An antibody Fv against ribosome-binding factor A

The binder covered a patch on ribosome-binding factor A, from the Terrabacteria group, where an exposed loop ran out of a helix, with a second helix and another loop on its flanks. The patch offered backbone to hydrogen-bond with, nonpolar side chains and several charges.

Target sequence: MPKSYRKERLNELFWQEINSIVLYELSDPRVVDVGVTTVNVAPDLATARVFITPLYSDVDIKSVLKGLNAAQGYIRSQLARRIKIRHIPELVFKIDNIYLEAQRVDAILDALPSTDQTLSPEGEEGSIRV

Starting design: VH: EVQLVESGGGLVQPGGSLRLSCAASGFTISSYIIHWVRQAPGKGLEWVAAIYTRRGATYYADSVKGRFTISADTSKNTAYLQMNSLRAEDTAVYYCSRSDRYSGLDVWGQGTLVTVSS VL: DIQMTQSPSSLSASVGDRVTITCRASQDIDDVLAWYQQKPGKAPKLLIYSADSLQSGVPSRFSGSRSGTDFTLTISSLQPEDFATYYCQQYFVFSFTFGQGTKVEIK

Modelled complex:
């Protein structure tokens, strides 16, 4: 039978769950205003690269990585409850500098009331979303 | 002067409802996370709920989920706690407080007493 | 939820004494811990944040330290205005949780 976890589906599932944890469960001031742009799970499931963007210009990028690394145990524990696989990969956090300017503009626009949004790659027409 | 002022406390019967207000002055609530923390008579501090309007996020302690709703009106610089289905164990002084990205709860109001008694 | 176990629950001390209060987190919270002072009938007051950073306006006789998941508040020379209840609090993940408090009384 075909594999139950294709790489692209696994990346999307990890993105969904990690982004939710970072946005809504972590309260450490170092990481309150960051989001996850993409996740790339290694083929052997040993590691997952997690790309992070600050949501606002006043976020201290250096402290973000420190705070996320401090939260790795918590995040992996929550993922183990939510994703049914044998091994939760080690998370390697990276700042998404290439996406930062475009995603930051989109995130600001998405946070405003009654904004006319440009769609992310998978959503409605013409914008990028977090 | 940075200040938080709670109001709306009072006596209510079990199963009743009450709405607390937290008026902020000297700062804009949208720049901070606003919290409610309660303290039953003679007891310790218990965190209840928080709102971060910058992201539209709300957070609740398990003991109040489904019964309490935190909200804010940024045009009035005021946060609210709607308390429904009140129980005797909700009797407490309710404090409003704030946090920023650098510290814990750095500003507190004076508290407002909620008594739930039949 | 992350449990914060505070000890002792009360202590008696004299003016000038060195006072130590401890707080243990049930899991790793890095240094994302605060200490508060509360006097009867008053709101809590932030003393220490980030485990060891002194809040503006707080006397330098207050200090905080961390060893793993164990956190300590120290008052180097107790003053009459320091008789109060002290709470630790983690703000690493929601829900925020407090220790049960330590009442510091005059001997």
């Amino acid at each position: 039978m075909p594999k139950s976890y294709r790489k692209e589906r696994l990346n999307e599932l990890f993105w969904q769950e990690i982004n939710s944890i970072v946005l809504y469960e972590l309260s450490d001031p170092r990481v309150v205003d960051v989001g996850v742009t993409t996740v790339n799970v290694a083929p052997d499931l040993a590691t997952a690269r997690v790309f992070i963007t600050p949501l606002y210009s006043d976020v201290d990028i250096k402290s973000v990585l420190k705070g996320l690394n401090a939260a790795q145990g918590y995040i992996r524990s929550q993922l183990a409850r939510r994703i049914k696989i044998r091994h939760i990969p080690e998370l390697v956090f990276k700042i998404d500098n290439i996406y930062l300017e475009a995603q930051r503009v989109d995130a600001i626009l998405d946070a405003l009331p009654s904004t006319d949004q440009t769609l992310s790659p998978e959503g409605e027409e013409g914008s990028i979303r977090v | 002067e940075v200040q938080l002022v709670e109001s709306g406390g009072g006596l209510v019967q079990p199963g009743g409802s009450l709405r607390l207000s937290c008026a902020a002055s000297g700062f804009t609530i949208s720049s901070y996370i606003i919290h409610w923390v309660r303290q039953a008579p003679g007891k310790g501090l218990e965190w209840v709920a928080a709102i971060y309007t910058r992201r539209g996020a709300t957070y609740y302690a398990d003991s109040v989920k489904g019964r309490f709703t935190i909200s804010a009106d940024t045009s009035k610089n005021t946060a609210y706690l709607q308390m429904n289905s009140l129980r005797a164990e909700d009797t407490a002084v309710y404090y409003c407080s704030r946090s920023d990205r650098y510290s814990g709860l750095d500003v507190w109001g004076q508290g407002t007493l909620v008594t739930v008694s039949s | 939820d992350i449990q914060m176990t505070q000890s002792p629950s009360s202590l008696s001390a004299s003016v000038g004494d060195r006072v130590t209060i401890t707080c243990r987190a049930s899991q790793d919270i890095d240094d994302v811990l605060a200490w508060y002072q509360q006097k009867p009938g008053k709101a809590p007051k932030l003393l220490i944040y980030s485990a060891d950073s002194l809040q503006s306006g707080v006397p330098s006789r207050f200090s905080g330290s961390r060893s793993g998941t164990d956190f300590t508040l120290t008052i180097s020379s107790l003053q009459p205005e320091d008789f109060a209840t002290y709470y630790c609090q983690q703000y690493f993940v929601f829900s925020f949780t407090f220790g049960q408090g330590t009442k510091v009384e005059i001997k």

Binding was judged from predicted interfaces, so structures and outcomes alike were computed, not measured. Heavy- and light-chain residues carry H: and L:, target residues have no prefix, and numbering is sequential along each chain. Each mutant was made from, and compared with, the best design so far, called the reference.

At the start, light-chain CDR3 lay along E25 to P29 and reached the helix bearing A70, A71 and Y74. Heavy-chain CDR2 covered L23, Y24, V32 and D33, while H:R54 and H:R101 each formed salt bridges with D33 and D58.

The first mutant was L:D31→V/L:F96→L. The aspartate had grazed R30, and the phenylalanine had rested against S27. The predicted interface was far better than the starting one, and this mutant became the reference. L:V31 made no steady contact and L:L96 only brushed S27, but the pose shifted and H:I33 met V32. The changes may have helped the binder settle, though their effects could not be separated.

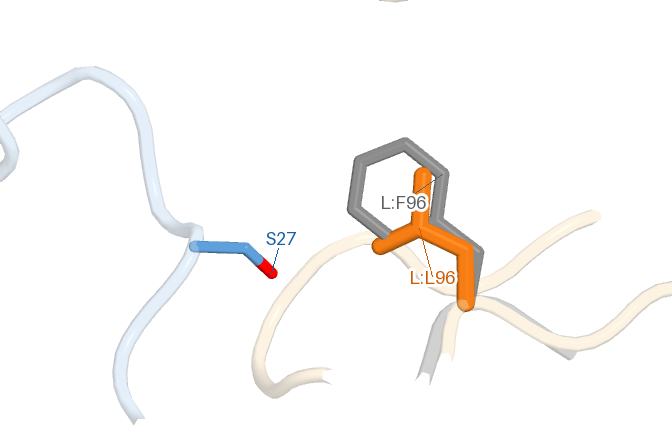
L:F96→L beside S27, with the old side chain gray, the new one orange and the target blue. Throughout, dashed lines are the polar contacts of just the one model drawn; the description keeps to bonds found in a majority of the models.

L:F94→S replaced a residue that lay against L26 and S27 and shared a backbone hydrogen bond with E25. It was predicted to be highly unfavorable for binding and was dropped. No reliable pose emerged. Serine has the same backbone groups, so the loss probably came from the ring, which may have both covered the target loop and held that backbone in place.

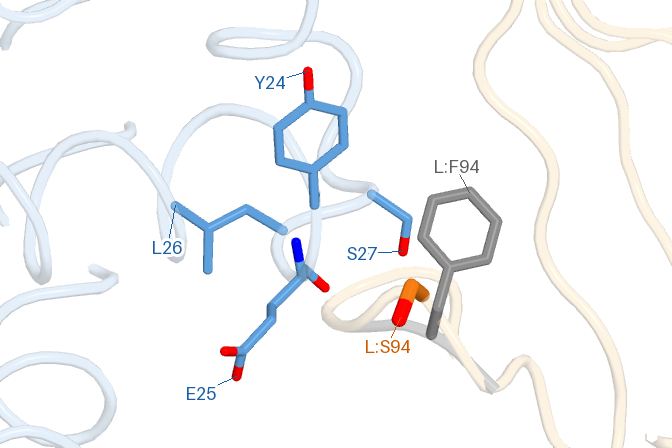
L:F94→S laid onto the reference pose, near Y24, E25, L26 and S27.

L:D30→Y/L:Y91→S/L:V93→R altered three contact residues. L:D30 had paired with R30 and touched A70, L:Y91 had covered P29 and bonded through its backbone to S27 and D28, and L:V93 had touched L26 and Y74, its backbone bonding to S27. In silico, affinity fell far below that of the reference, which stayed. The model found no convincing placement. Losing a salt bridge, removing a ring or putting charge on a nonpolar patch could each have contributed.

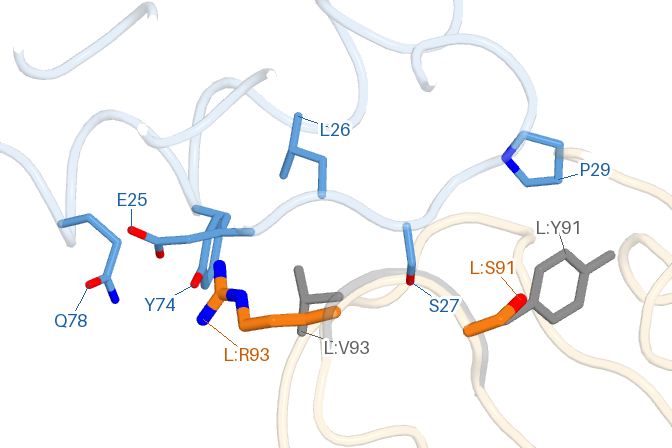
L:V93→R and L:Y91→S laid onto the reference pose, near S27, P29 and Y74.

In H:R55→K/L:V32→A, the arginine had touched L23 and hydrogen-bonded to its backbone, and the valine had sat against D28. The modelled interface came out far worse, and neither change was kept. H:K55 preserved the L23 contacts and added a bond to the backbone of target V32, but L:A32 lost D28 and H:I33 lost V32. The lost packing may have outweighed the extra bond.

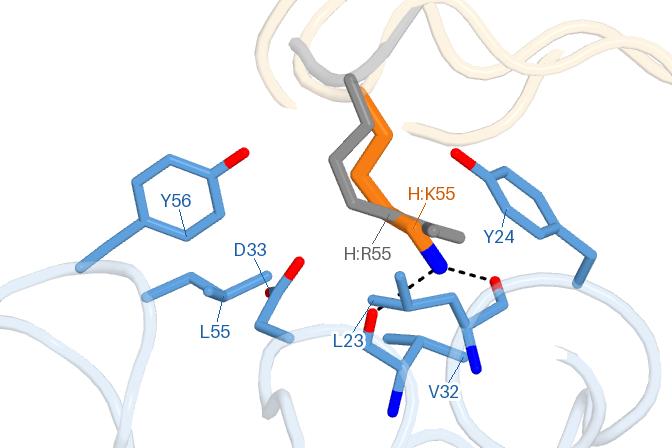
H:R55→K among L23, Y24, V32 and D33.

H:R55→Y/H:D100→N replaced the same arginine beside L23, along with an aspartate that skimmed P29. The pair was predicted to be about neutral for binding, so the reference stood. In a shifted pose, H:Y55 lay against L23, Y24 and D33 and bonded to the D33 backbone, while H:N100 still only skimmed P29. H:I33 lost V32, so gains and losses may have cancelled.

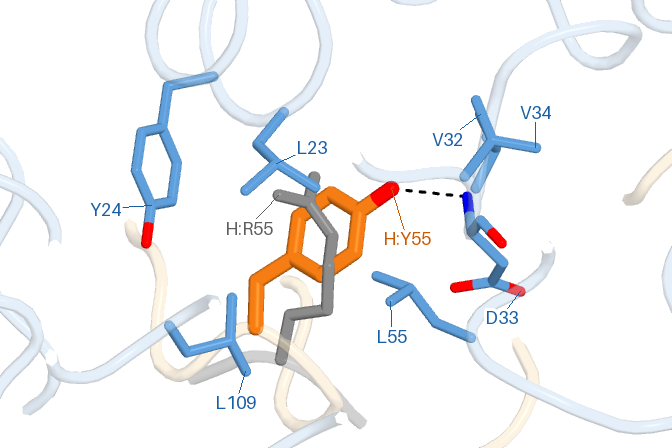
H:R55→Y near L23, Y24 and D33, with the old binder laid onto the new pose.

H:R55→N alone exchanged that arginine, with its hold on L23, for a short neutral amide. Computed affinity improved, and this mutant became the reference. H:N55 had no lasting target contact, and H:I33 again lost V32, so the contacts did not explain the gain. Perhaps confining a long, charged side chain there had cost more than its contacts repaid.

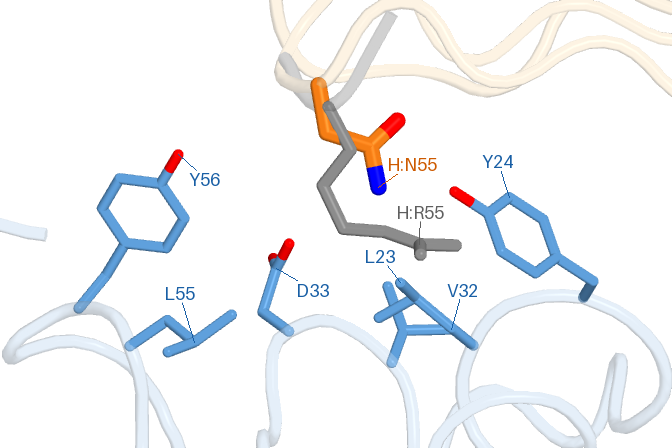
H:R55→N near L23, Y24, V32 and D33.

H:I33→Y/H:R101→F/L:L96→W introduced three aromatic residues. H:I33 had no steady contact, H:R101 bridged D33 and D58, and L:L96 lightly touched S27. The predicted interface was much worse than the reference's, and the mutant was set aside. It had no dependable pose. Phenylalanine could not pair with the aspartates, a plausible cause, although added bulk might also have interfered.

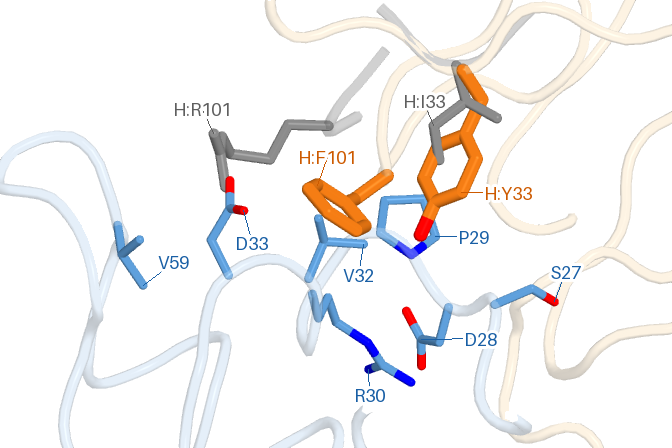
H:R101→F and H:I33→Y laid onto the reference pose, near P29, V32 and D33.

L:V93→I/L:F94→N changed the valine that touched Y74 and bonded to S27, and the phenylalanine along E25 to S27. The pair was computed to be strongly unfavorable for binding and was discarded. Again no pose could be trusted. Given the serine result, losing the L:F94 ring was the likelier cause, but isoleucine was not tested alone.

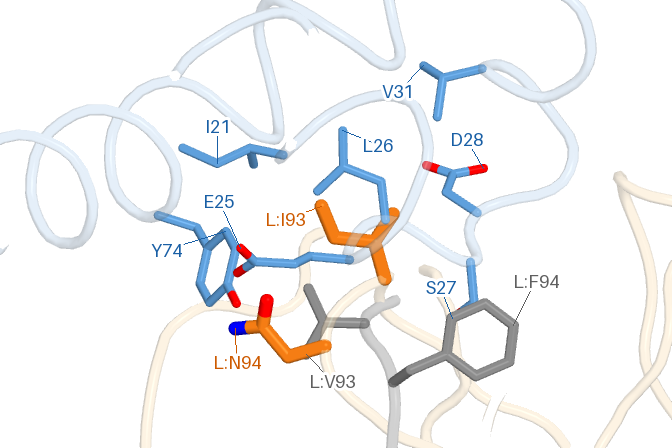
L:V93→I and L:F94→N laid onto the reference pose, near E25, L26, S27 and Y74.

H:R54→K/L:F92→Y made two conservative substitutions. H:R54 had paired with D33 and D58 and leaned on Y56, while L:F92 had touched A70 and A71 and bonded through its backbone to S27 and D28. Modelled affinity declined steeply, leaving the reference in place. H:K54 kept the arginine's partners, and L:Y92 gained bonds to the backbone of A70 and Y74. H:R101 also reached R30, and H:Y102 reached S63. However, the backbone bond to D28 and the salt bridge from L:D30 to R30 disappeared. Accommodating the hydroxyl may have pulled the light chain out of register, though the lysine could have contributed.

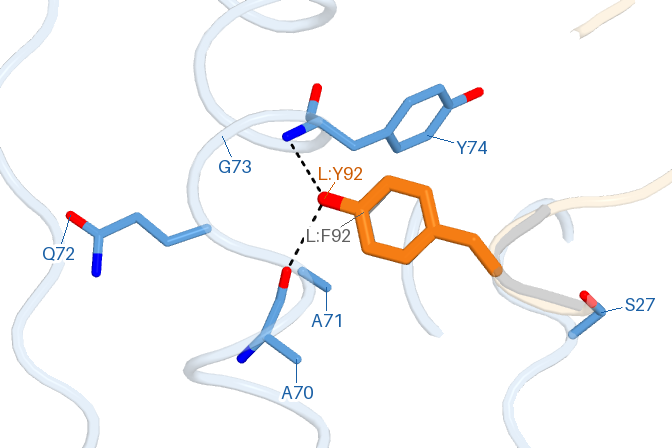
L:F92→Y near S27, A70, A71 and Y74, with the old binder laid onto the new pose.

H:R101→K/L:Y91→E replaced the arginine bridging D33 and D58 and the tyrosine covering P29. The interface was predicted to be far worse, and the mutant was not adopted. The pose shifted, and H:K101 held D58 but not D33. L:E91 kept its backbone bonds but left P29. Trading a ring for a carboxylate close to acidic D28 may have been costly.

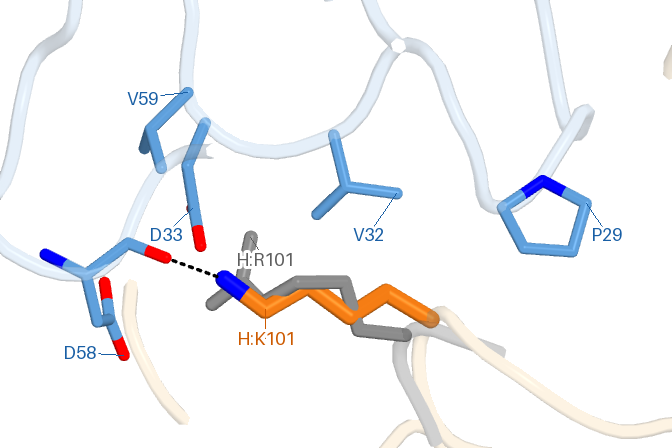
H:R101→K near P29, D33 and D58.

In H:I33→Y/H:A57→L/H:R101→K, the isoleucine had lacked a steady partner, the alanine had touched Y24, and the arginine had paired with both aspartates. The combination was predicted to be favorable for binding and became the reference. H:Y33 reached V32, and H:L57 spanned L23 and Y24. H:K101 lay against P29 and held D58 by a salt bridge and a bond to its backbone, while H:R54 added packing against D33. Fuller coverage of nonpolar surface probably helped, though no single change could be credited. Both H:Y33 and H:K101 had appeared in poorer mutants, which shows how hard grouped changes are to read.

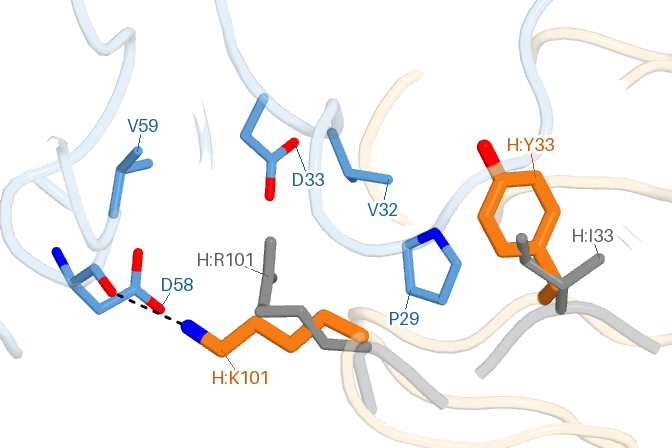
H:R101→K and H:I33→Y near P29, V32, D33 and D58.

H:K101→E/L:V93→R reversed the charge facing D58 and P29 and replaced the valine beside Y74 and S27. In silico, affinity dropped far below the reference's, and both changes were rejected. The binder adopted a different pose in which neither new residue made steady contact. Repulsion from the aspartates was a likely cause, and arginine may have fitted poorly against Y74.

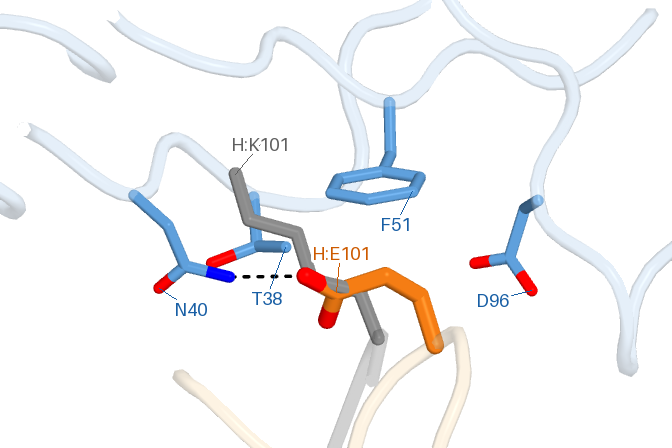
H:K101→E with the old binder laid onto the new pose, near T38, N40, F51 and D96.

H:L57→Y enlarged the residue covering L23 and Y24. The predicted interface was about equal to the reference's, so leucine stayed. Tyrosine touched the same two residues, suggesting that this spot had room for a ring but gained nothing from it.

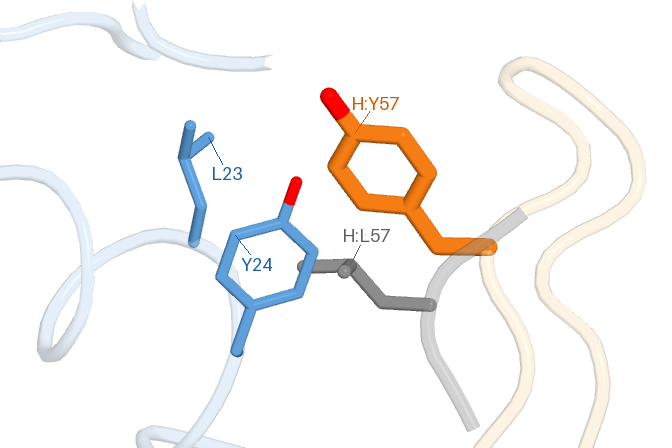
H:L57→Y beside L23 and Y24.

H:S99→R/H:K101→F/H:S103→I reworked heavy-chain CDR3, where H:S99 had no steady contact, H:K101 held D58 and P29, and H:S103 grazed P29. It was computed to be unfavorable for binding and was not kept. The pose shifted, H:F101 only brushed P29, and H:I103 made no steady contact. H:R99 bonded to S27, but L:F92 and L:V93 each lost a bond to that serine, and H:R54 lost its packing against D33. The arginine may have competed for S27 while the phenylalanine gave up D58.

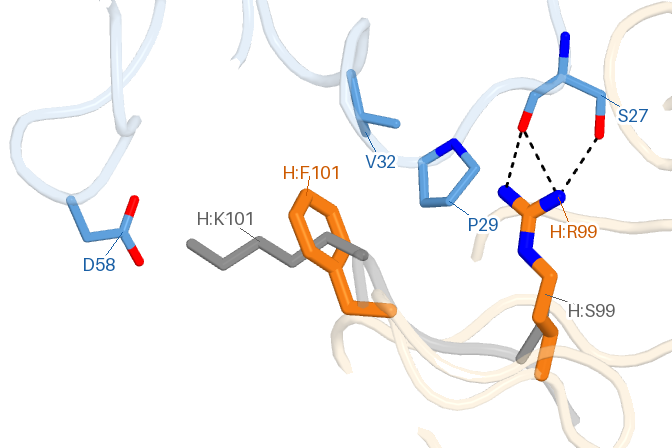
H:K101→F and H:S99→R near S27, P29, V32 and D58.

H:K101→R/L:S53→N restored arginine at the position facing D58 and P29 and changed a serine with no steady contact. Modelled affinity was on par with the reference, which was retained. In a shifted pose, H:R101 bridged D33 and D58 but gave up P29, H:R54 lost its packing against D33, and L:N53 stayed clear of the target. Positive charge seemed to matter more than which residue supplied it.

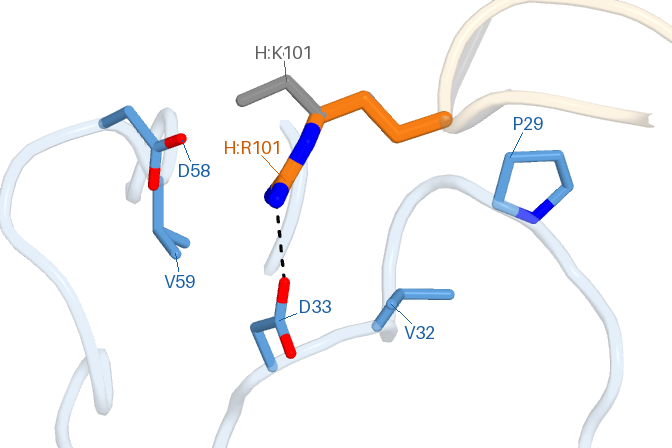
H:K101→R near P29, D33 and D58, with the old binder laid onto the new pose.

In H:S31→T/H:Y102→F/L:F94→T, the serine had no steady contact, the tyrosine skimmed P29, and the phenylalanine lay along E25 to S27. The predicted interface was worse, and the reference remained. The two heavy-chain replacements made no new contacts, and H:K101 slipped off P29. L:T94 kept the E25 backbone bond and added one to Y24, but no longer covered L26 and S27. As with serine and asparagine, a small polar residue apparently could not stand in for the ring.

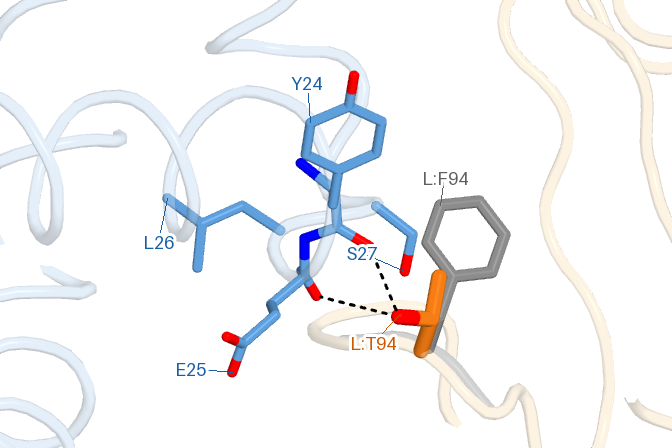
L:F94→T near Y24, E25, L26 and S27.

The best design overall carried H:I33→Y/H:R55→N/H:A57→L/H:R101→K/L:D31→V/L:F96→L. Its interface was modelled with confidence, and it was predicted to bind far better than the starting design.

Final design: VH: EVQLVESGGGLVQPGGSLRLSCAASGFTISSYYIHWVRQAPGKGLEWVAAIYTRNGLTYYADSVKGRFTISADTSKNTAYLQMNSLRAEDTAVYYCSRSDKYSGLDVWGQGTLVTVSS VL: DIQMTQSPSSLSASVGDRVTITCRASQDIDVVLAWYQQKPGKAPKLLIYSADSLQSGVPSRFSGSRSGTDFTLTISSLQPEDFATYYCQQYFVFSLTFGQGTKVEIK

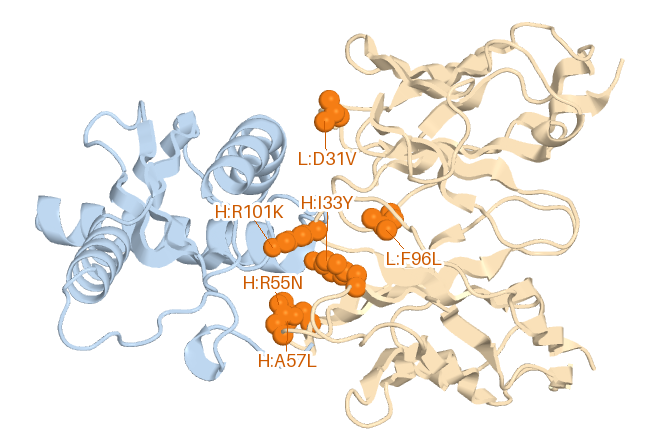
The whole final complex, with the target pale blue, the binder pale orange and side chains that differ from the start as orange spheres.

The predictions favored leaving L:Y91 to L:F94 intact, with their backbone bonded to E25, S27 and D28 and their side chains covering P29, A70, A71, Y74 and L26. L:F94 had the most direct support, while L:D30 against R30 and L:V32 against D28 were changed only in groups that fared poorly. On the heavy chain, they favored positive charge at H:54 and H:101 facing D33 and D58, with lysine or arginine serving at H:101. They also favored tyrosine at H:33 over V32, leucine or tyrosine at H:57 over L23 and Y24, and a short neutral asparagine at H:55. H:Y52 and H:Y59 contributed contacts but were never varied. The predictions weighed against small polar residues at L:94, acidic or aromatic residues at H:101, and new hydrogen bonds gained at the expense of the light chain's hold on the target loop.